Side chain replacements in a minibinder against a Streptomyces ANTAR domain protein

The target is an ANTAR domain-containing protein from Streptomyces, possibly just one domain of it. The site is mostly helical, with a few loop residues, and mixes hydrophobic side chains with polar and charged ones. All structures and effects on binding described here are computed, not measured.

The target sequence is: MTADIPASASPAEDAARGNAEHALERVRELQQENTQLHEAVRSHAVVDQAIGVVIATGRLRPEQGWNALVGVSQHTNIKLRHVAELVVEWARTGHLASDVRAELEQQLDRAHAPRPRG

The starting minibinder, 85 residues long, is: SEADNLIELQAKYFEEGNVEEALKVIDKIYKVAKKLGKKKTEEILKKLIRTNRKKPAEKQYEFLKYLGKNHPDFYDKLLDVLKDL

Modelled complex:
């Protein structure tokens, strides 16, 4: 269908136009879903990178690195993906906001102190 | 609800050591949640996290790795709710 749609002439032409419009809607929905999935994959990747930074810094197991990041997120009220971004940036630059850095250090200390879960 | 029943089912399969079946149920939860709005999906994710908190930390982390690999959009929404728990 072109951009200038003439008046309806027949049921068959109306059905073809409706099918084309439905197909275009499906393409837009798929493109939007694809974009959302790419962004979600990136969120997963940055969190994994941050876990790597944390486990290297604190000599932790990966699950402990994850728990440390969650703890920082909860205590600072910063979204976990943003905490991850800050930690990865810190690995590149040496810069981490003092409140986030202090909380990360507390989480690392807790990871070394807590008893095994049983 | 359908989601609540599935959440209980995956927890039961994990408790029984039937990890493969539990993960298949998680796939169904993902499909159900994908048809729902943001608030309903967040409630499902919070319930799912709560059922998995009783596991050893390494098993919780394995679940999260599975979710990130296989259902990244669901994982991303999970990240949104974690700071509120």
């Amino acid at each position: 269908m072109t951009a200038d749609i003439p008046a309806s002439a027949s049921p068959a032409e109306d059905a073809a136009r409706g099918n084309a419009e439905h197909a275009l809607e499906r393409v837009r929905e798929l493109q939007q879903e694809n974009t959302q999935l790419h962004e979600a994959v990136r969120s997963h990747a940055v969190v994994d990178q941050a876990i790597g930074v944390v486990i290297a810094t604190g000599r932790l197991r990966p699950e402990q690195g994850w728990n440390a990041l969650v703890g920082v997120s909860q205590h600072t009220n910063i979204k976990l993906r943003h905490v991850a971004e800050l930690v990865v940036e810190w690995a590149r630059t040496g810069h981490l906001a003092s409140d986030v850095r202090a909380e990360l250090e507390q989480q690392l200390d807790r990871a070394h102190a807590p008893r095994p879960r049983g | 609800s359908e989601a609540d029943n599935l959440i209980e089912l995956q927890a039961k399969y994990f408790e029984e050591g039937n990890v493969e079946e539990a993960l298949k149920v998680i796939d169904k939860i993902y499909k159900v949640a994908k048809k729902l709005g943001k608030k309903k999906t967040e409630e499902i994710l919070k319930k799912l996290i709560r059922t998995n908190r009783k596991k050893p930390a390494e098993k919780q982390y394995e679940f999260l790795k599975y979710l990130g690999k296989n259902h990244p959009d669901f994982y991303d929404k999970l990240l949104d709710v974690l700071k509120d728990l």

The binder meets the target mainly through its fourth and fifth helices. Helix 4 lies against target P62, E63 and W66, while helix 5 runs from target L37 past H44 to the region around L80. Each design makes one replacement in the running best, which at first is the starting sequence.

The first design makes the replacement Y75S in helix 5, where the tyrosine rests against target H44. It comes out far behind in the prediction, and the binder can no longer be placed reliably on the target. Serine is probably too short to cover the histidine as an aromatic ring does.

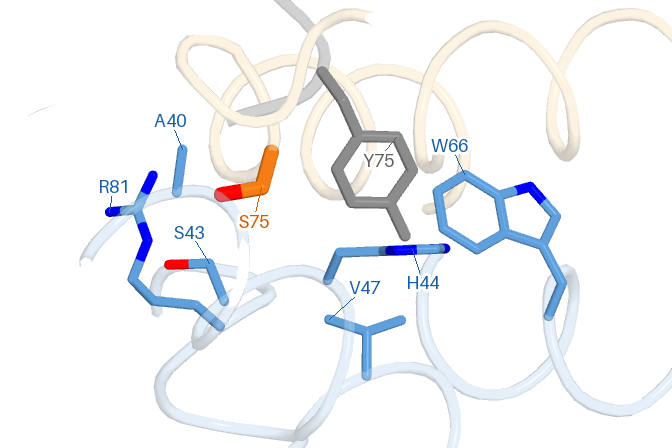
Y75S laid onto the earlier design's pose, with the old side chain gray, the new one orange and target residues, including H44, V47 and W66, blue. Dashes in these pictures mark polar contacts in a single prediction; the text goes by what most predictions agree on, which may be fewer bonds.

Next is L82I, near the end of helix 5. The leucine touches target W66 and makes a backbone hydrogen bond with target Q74. The replacement is predicted to strengthen binding, and this design becomes the running best. Isoleucine keeps the hydrogen bond but settles against target V70 and L80, while binder L78 picks up a contact with W66. The two side chains are isomers, so the gain likely comes from shape: branching closer to the backbone seems to suit this hydrophobic patch.

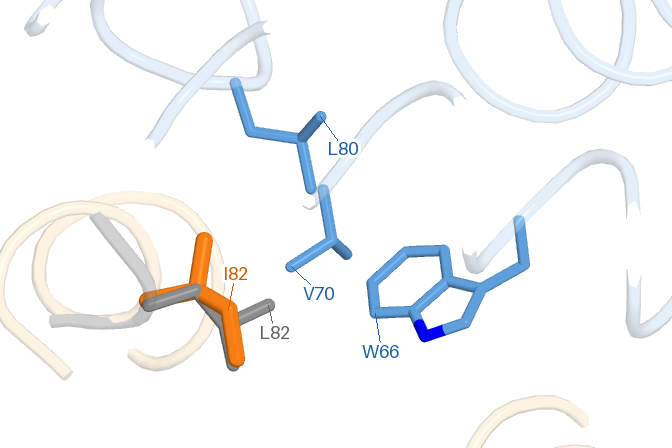
L82I with target W66, V70 and L80.

With I82 in place, Y75S is tried again, removing the ring that lies on target H44. It is expected to reduce affinity sharply. No dependable binding arrangement emerges, which suggests that the new packing farther along the helix cannot make up for the missing tyrosine.

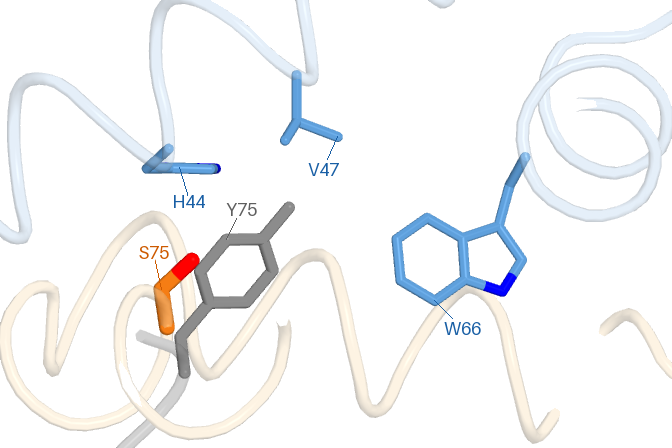
Y75S superimposed on the earlier design's pose, beside target H44, V47 and W66.

I82A trims the isoleucine that contacts target V70 and L80 and shares a backbone hydrogen bond with Q74. This is predicted to destabilize the complex severely, leaving the binder's position uncertain. Alanine favors helices and offers the same backbone groups, so the likely cost is the hydrophobic bulk that a lone methyl group cannot supply.

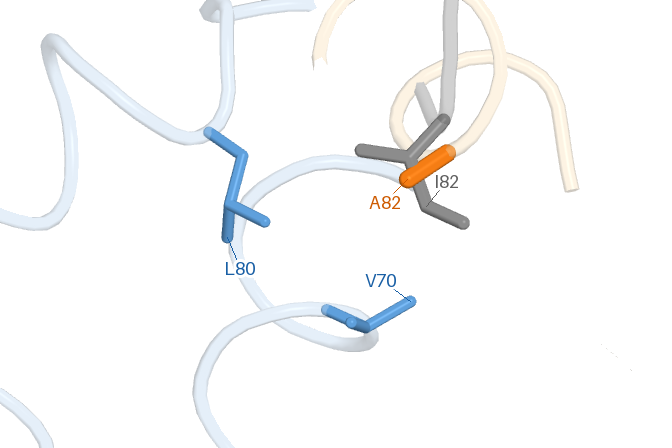
I82A with target V70 and L80.

In helix 4, G68T puts a side chain on a glycine that makes a backbone hydrogen bond with target H44. The design falls far behind the running best in the prediction and yields no trustworthy pose. Glycine may let the helix approach the histidine more closely than a branched threonine allows.

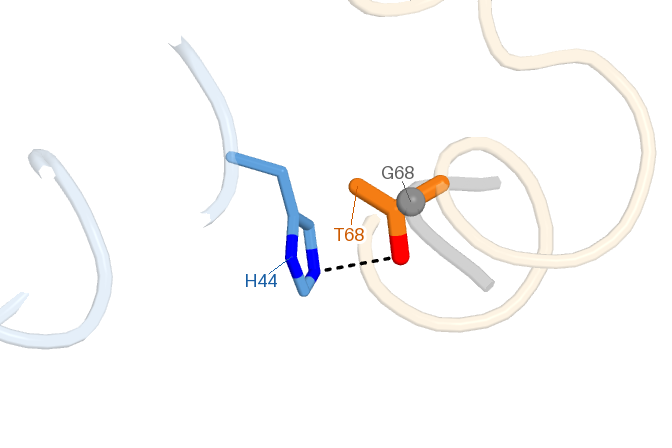
G68T next to target H44.

L79S changes a helix 5 leucine that nestles among target S43, V47, W66 and L80. Binding is predicted to weaken greatly, and the binder finds no well-defined place on the target. These surroundings are largely nonpolar, so a small polar serine would probably leave a gap in the middle of the interface.

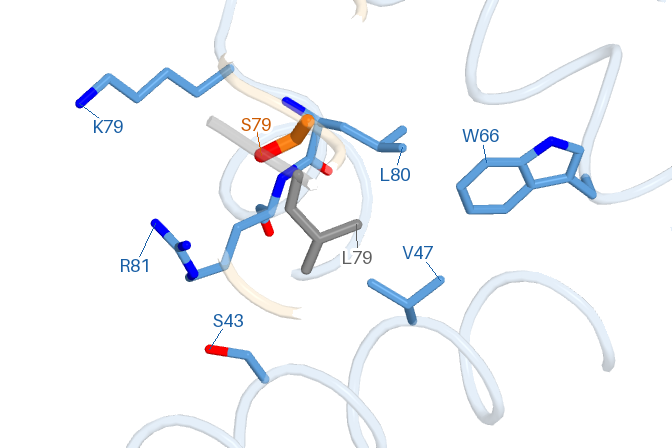
L79S laid onto the earlier design's pose, among target residues including S43, V47, W66 and L80.

D76M replaces a helix 5 aspartate that touches target A40, hydrogen bonds to S43, and forms both a salt bridge and a backbone hydrogen bond with R81. Predicted affinity is essentially unchanged, so the aspartate stays. Methionine gives up the polar bonds and lies along target E39, A40 and S43. Elsewhere, binder K83 gains a contact with target I78, while binder Y61, G68 and P72 lose theirs with target I51, H44 and A40, respectively. The new packing may offset these losses, particularly as polar bonds near a surface compete with water and can be worth less than they appear.

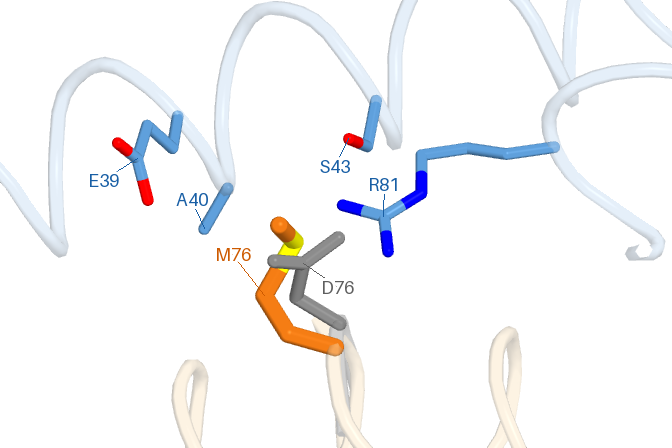
D76M with target E39, A40, S43 and R81.

A57G takes away a helix 4 methyl group that sits against target E63. The design comes out level in the prediction and is not carried forward. Glycine only grazes E63, and binder K83 loses a contact with target S73. Apparently neither contact contributes much.

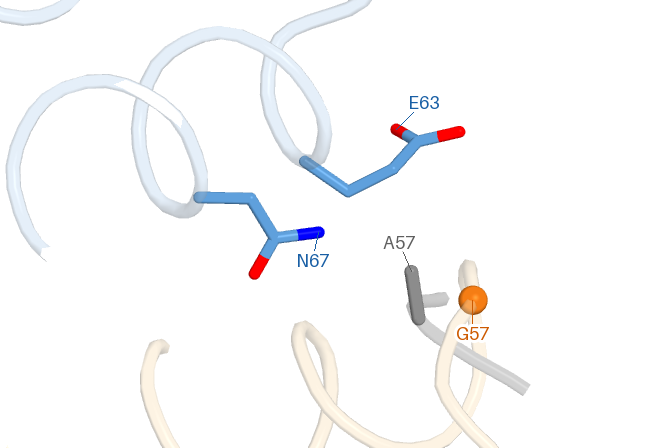
A57G near target E63 and N67.

D73E lengthens an acidic side chain early in helix 5, where it leans on target L37. No appreciable change in affinity is expected, and the running best stands. Glutamate touches the same leucine, which binder P72 now reaches too. With the charge and the partner both preserved, the extra methylene seems to matter little.

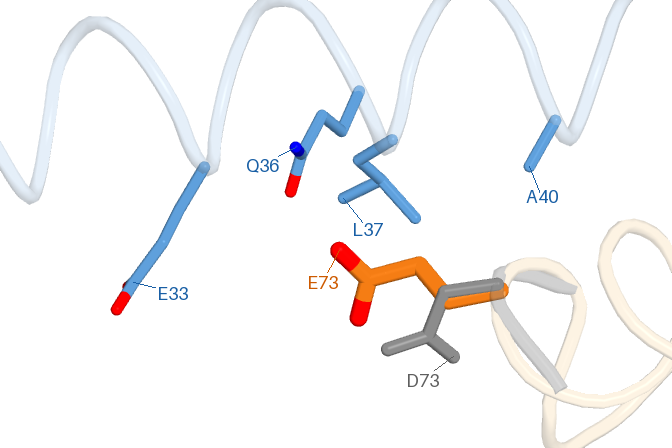
D73E with target E33, Q36, L37 and A40.

Y75F removes only the hydroxyl from the tyrosine lying against target H44. This is predicted to weaken binding, though less drastically than serine at the same position. Phenylalanine still rests on H44, so the contacts do not explain the loss. Taken together, the two replacements suggest that the ring does much of the work and that the hydroxyl adds something of its own.

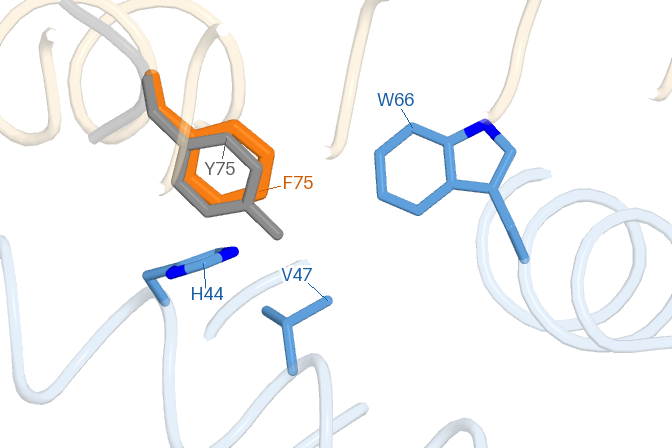
Y75F with target H44, V47 and W66.

K83R, at the far end of helix 5, replaces a lysine that touches target S73, N77 and K79 and hydrogen bonds to N77. It is expected to enhance affinity, and it joins I82 in the running best. Arginine lies along the target loop at N77, I78 and K79, keeping a hydrogen bond to N77 and adding one to that residue's backbone. Since the charge is the same, the benefit probably comes from the broad guanidinium group, which offers the loop more surface and more hydrogen bond donors.

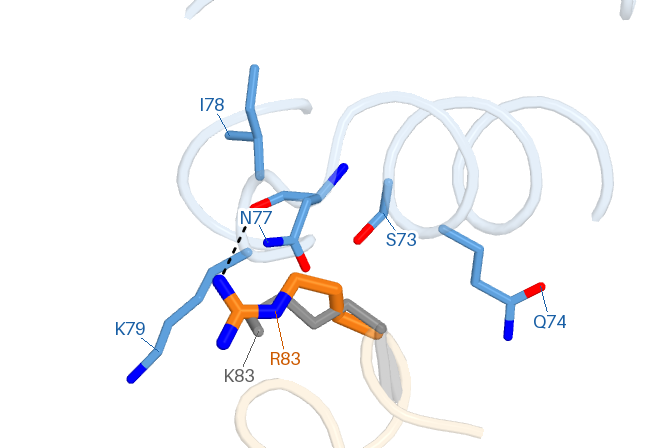
K83R with target S73, Q74, N77, I78 and K79.

L64P places a proline in helix 4, where the leucine contacts target W66. The design comes out ahead in the prediction and becomes the running best, now carrying P64, I82 and R83. Proline still touches W66, binder Y75 now reaches that tryptophan as well, and binder A57 gains a backbone hydrogen bond with target N67. Binder E58 no longer sits against the like-charged target E63, while R83 loses its bond to the backbone of target N77. Proline usually strains or bends a helix, and here a small adjustment may reseat helix 4, improving the packing around W66 and easing the repulsion. Which of these shifts matters most is unclear.

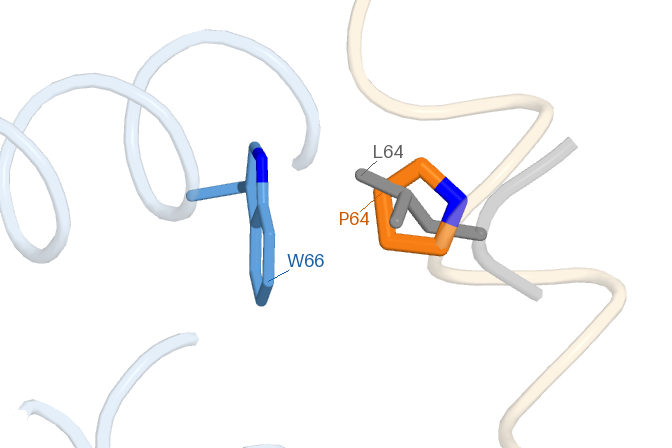
L64P against target W66.

Y75S is then made in this new background, where the tyrosine touches both H44 and W66 of the target. It is predicted to destabilize the complex greatly. This time the binder can be placed, but serine makes no consistent contact with the target. The hydrogen bond between binder G68 and target H44 also disappears, as does the contact of binder L78 with target W66, so the tyrosine appears to help hold its neighbors in position.

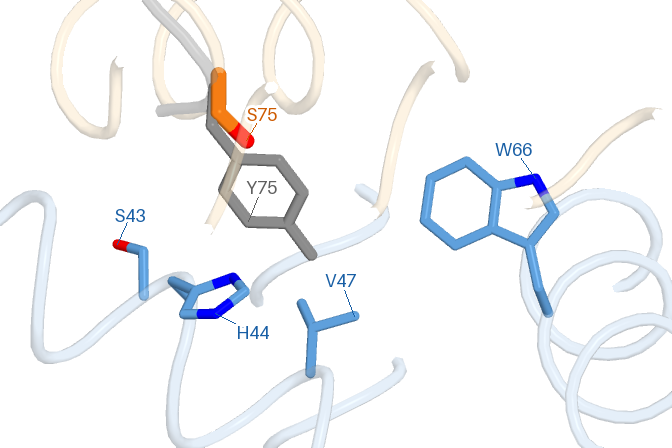
Y75S with target S43, H44, V47 and W66.

G68T is also revisited, again replacing the glycine that has a backbone hydrogen bond with target H44. A large reduction in affinity is expected. Threonine presses against the histidine without forming that bond. Binder P72 comes away from target A40 and V41, and binder D73 from target L37, while a new hydrogen bond appears between binder R53 and target Q74. The added side chain plausibly acts as a wedge, lifting the start of helix 5 off the target.

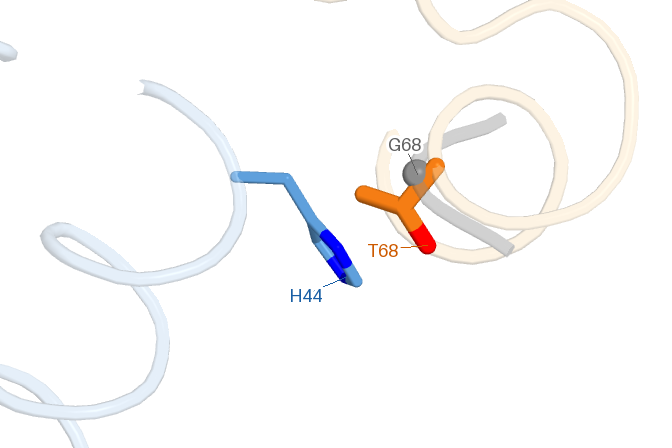
G68T beside target H44.

L79F substitutes an aromatic ring for the leucine surrounded by target S43, V47, W66 and L80. In the prediction this design ends up far behind, with no convincing bound arrangement. Phenylalanine is hydrophobic, but it is probably too large and rigid for the space. Alongside the serine result, this points to a pocket that selects for size and shape as well as nonpolar character.

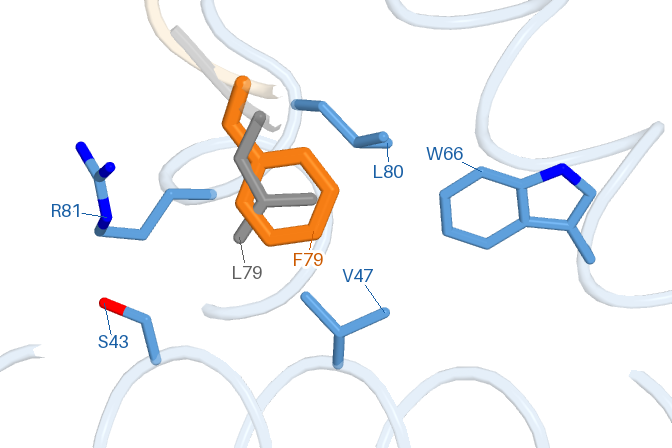
L79F overlaid on the earlier design's pose, with target S43, V47, W66, L80 and R81.

G68N brings a polar amide to the position where glycine makes its backbone hydrogen bond with target H44. It is predicted to weaken binding by a wide margin. Asparagine both touches H44 and hydrogen bonds to it, yet binder P72 and D73 lose the same contacts with target A40, V41 and L37 as they do with threonine. The shared pattern suggests that the problem is lack of room, which a local hydrogen bond does not remedy.

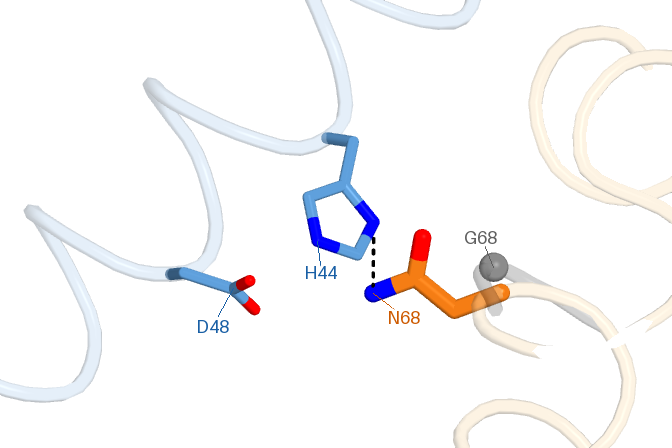
G68N with target H44 and D48.

The best design overall combines L64P, L82I and K83R, and it comes out far ahead of the start in the prediction, with a confidently modelled interface.

Its sequence is: SEADNLIELQAKYFEEGNVEEALKVIDKIYKVAKKLGKKKTEEILKKLIRTNRKKPAEKQYEFPKYLGKNHPDFYDKLLDVIRDL

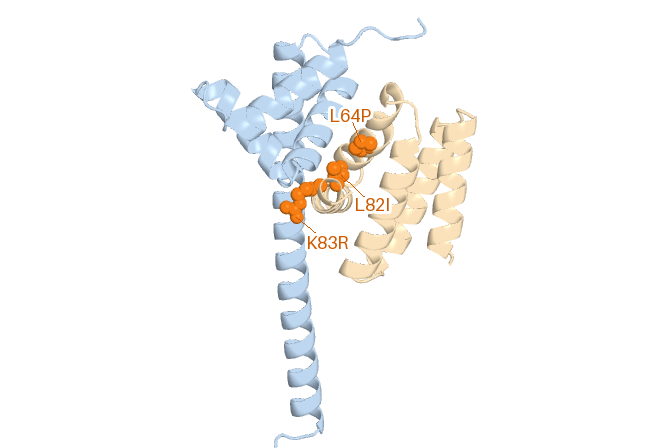
The whole final complex, with the target pale blue, the binder pale orange and the side chains that differ from the start as orange spheres.

Against this target, the predictions favor a closely fitted hydrophobic cluster around target W66, built from binder Y61, P64, Y75, L78, L79 and I82. Among the residues tried, position 75 does best with a tyrosine spanning target H44 and W66, position 79 with a leucine in the pocket by target V47 and L80, and position 82 with an isoleucine reaching target V70. Proline is preferred to leucine at 64, though that may be particular to this helix. Position 68 is best left as glycine, apparently to allow a close approach to target H44.

Around this core, the predictions favor arginine over lysine at binder position 83, along the target loop from N77 to K79. Binder D76 and D80 form salt bridges with target R81, although methionine serves about as well at 76, and positions 57 and 73 tolerate the small changes tried. The things to avoid are shrinking the side chains at 75, 79 or 82, dropping the hydroxyl at 75, putting a bulky ring at 79, and adding a side chain at 68.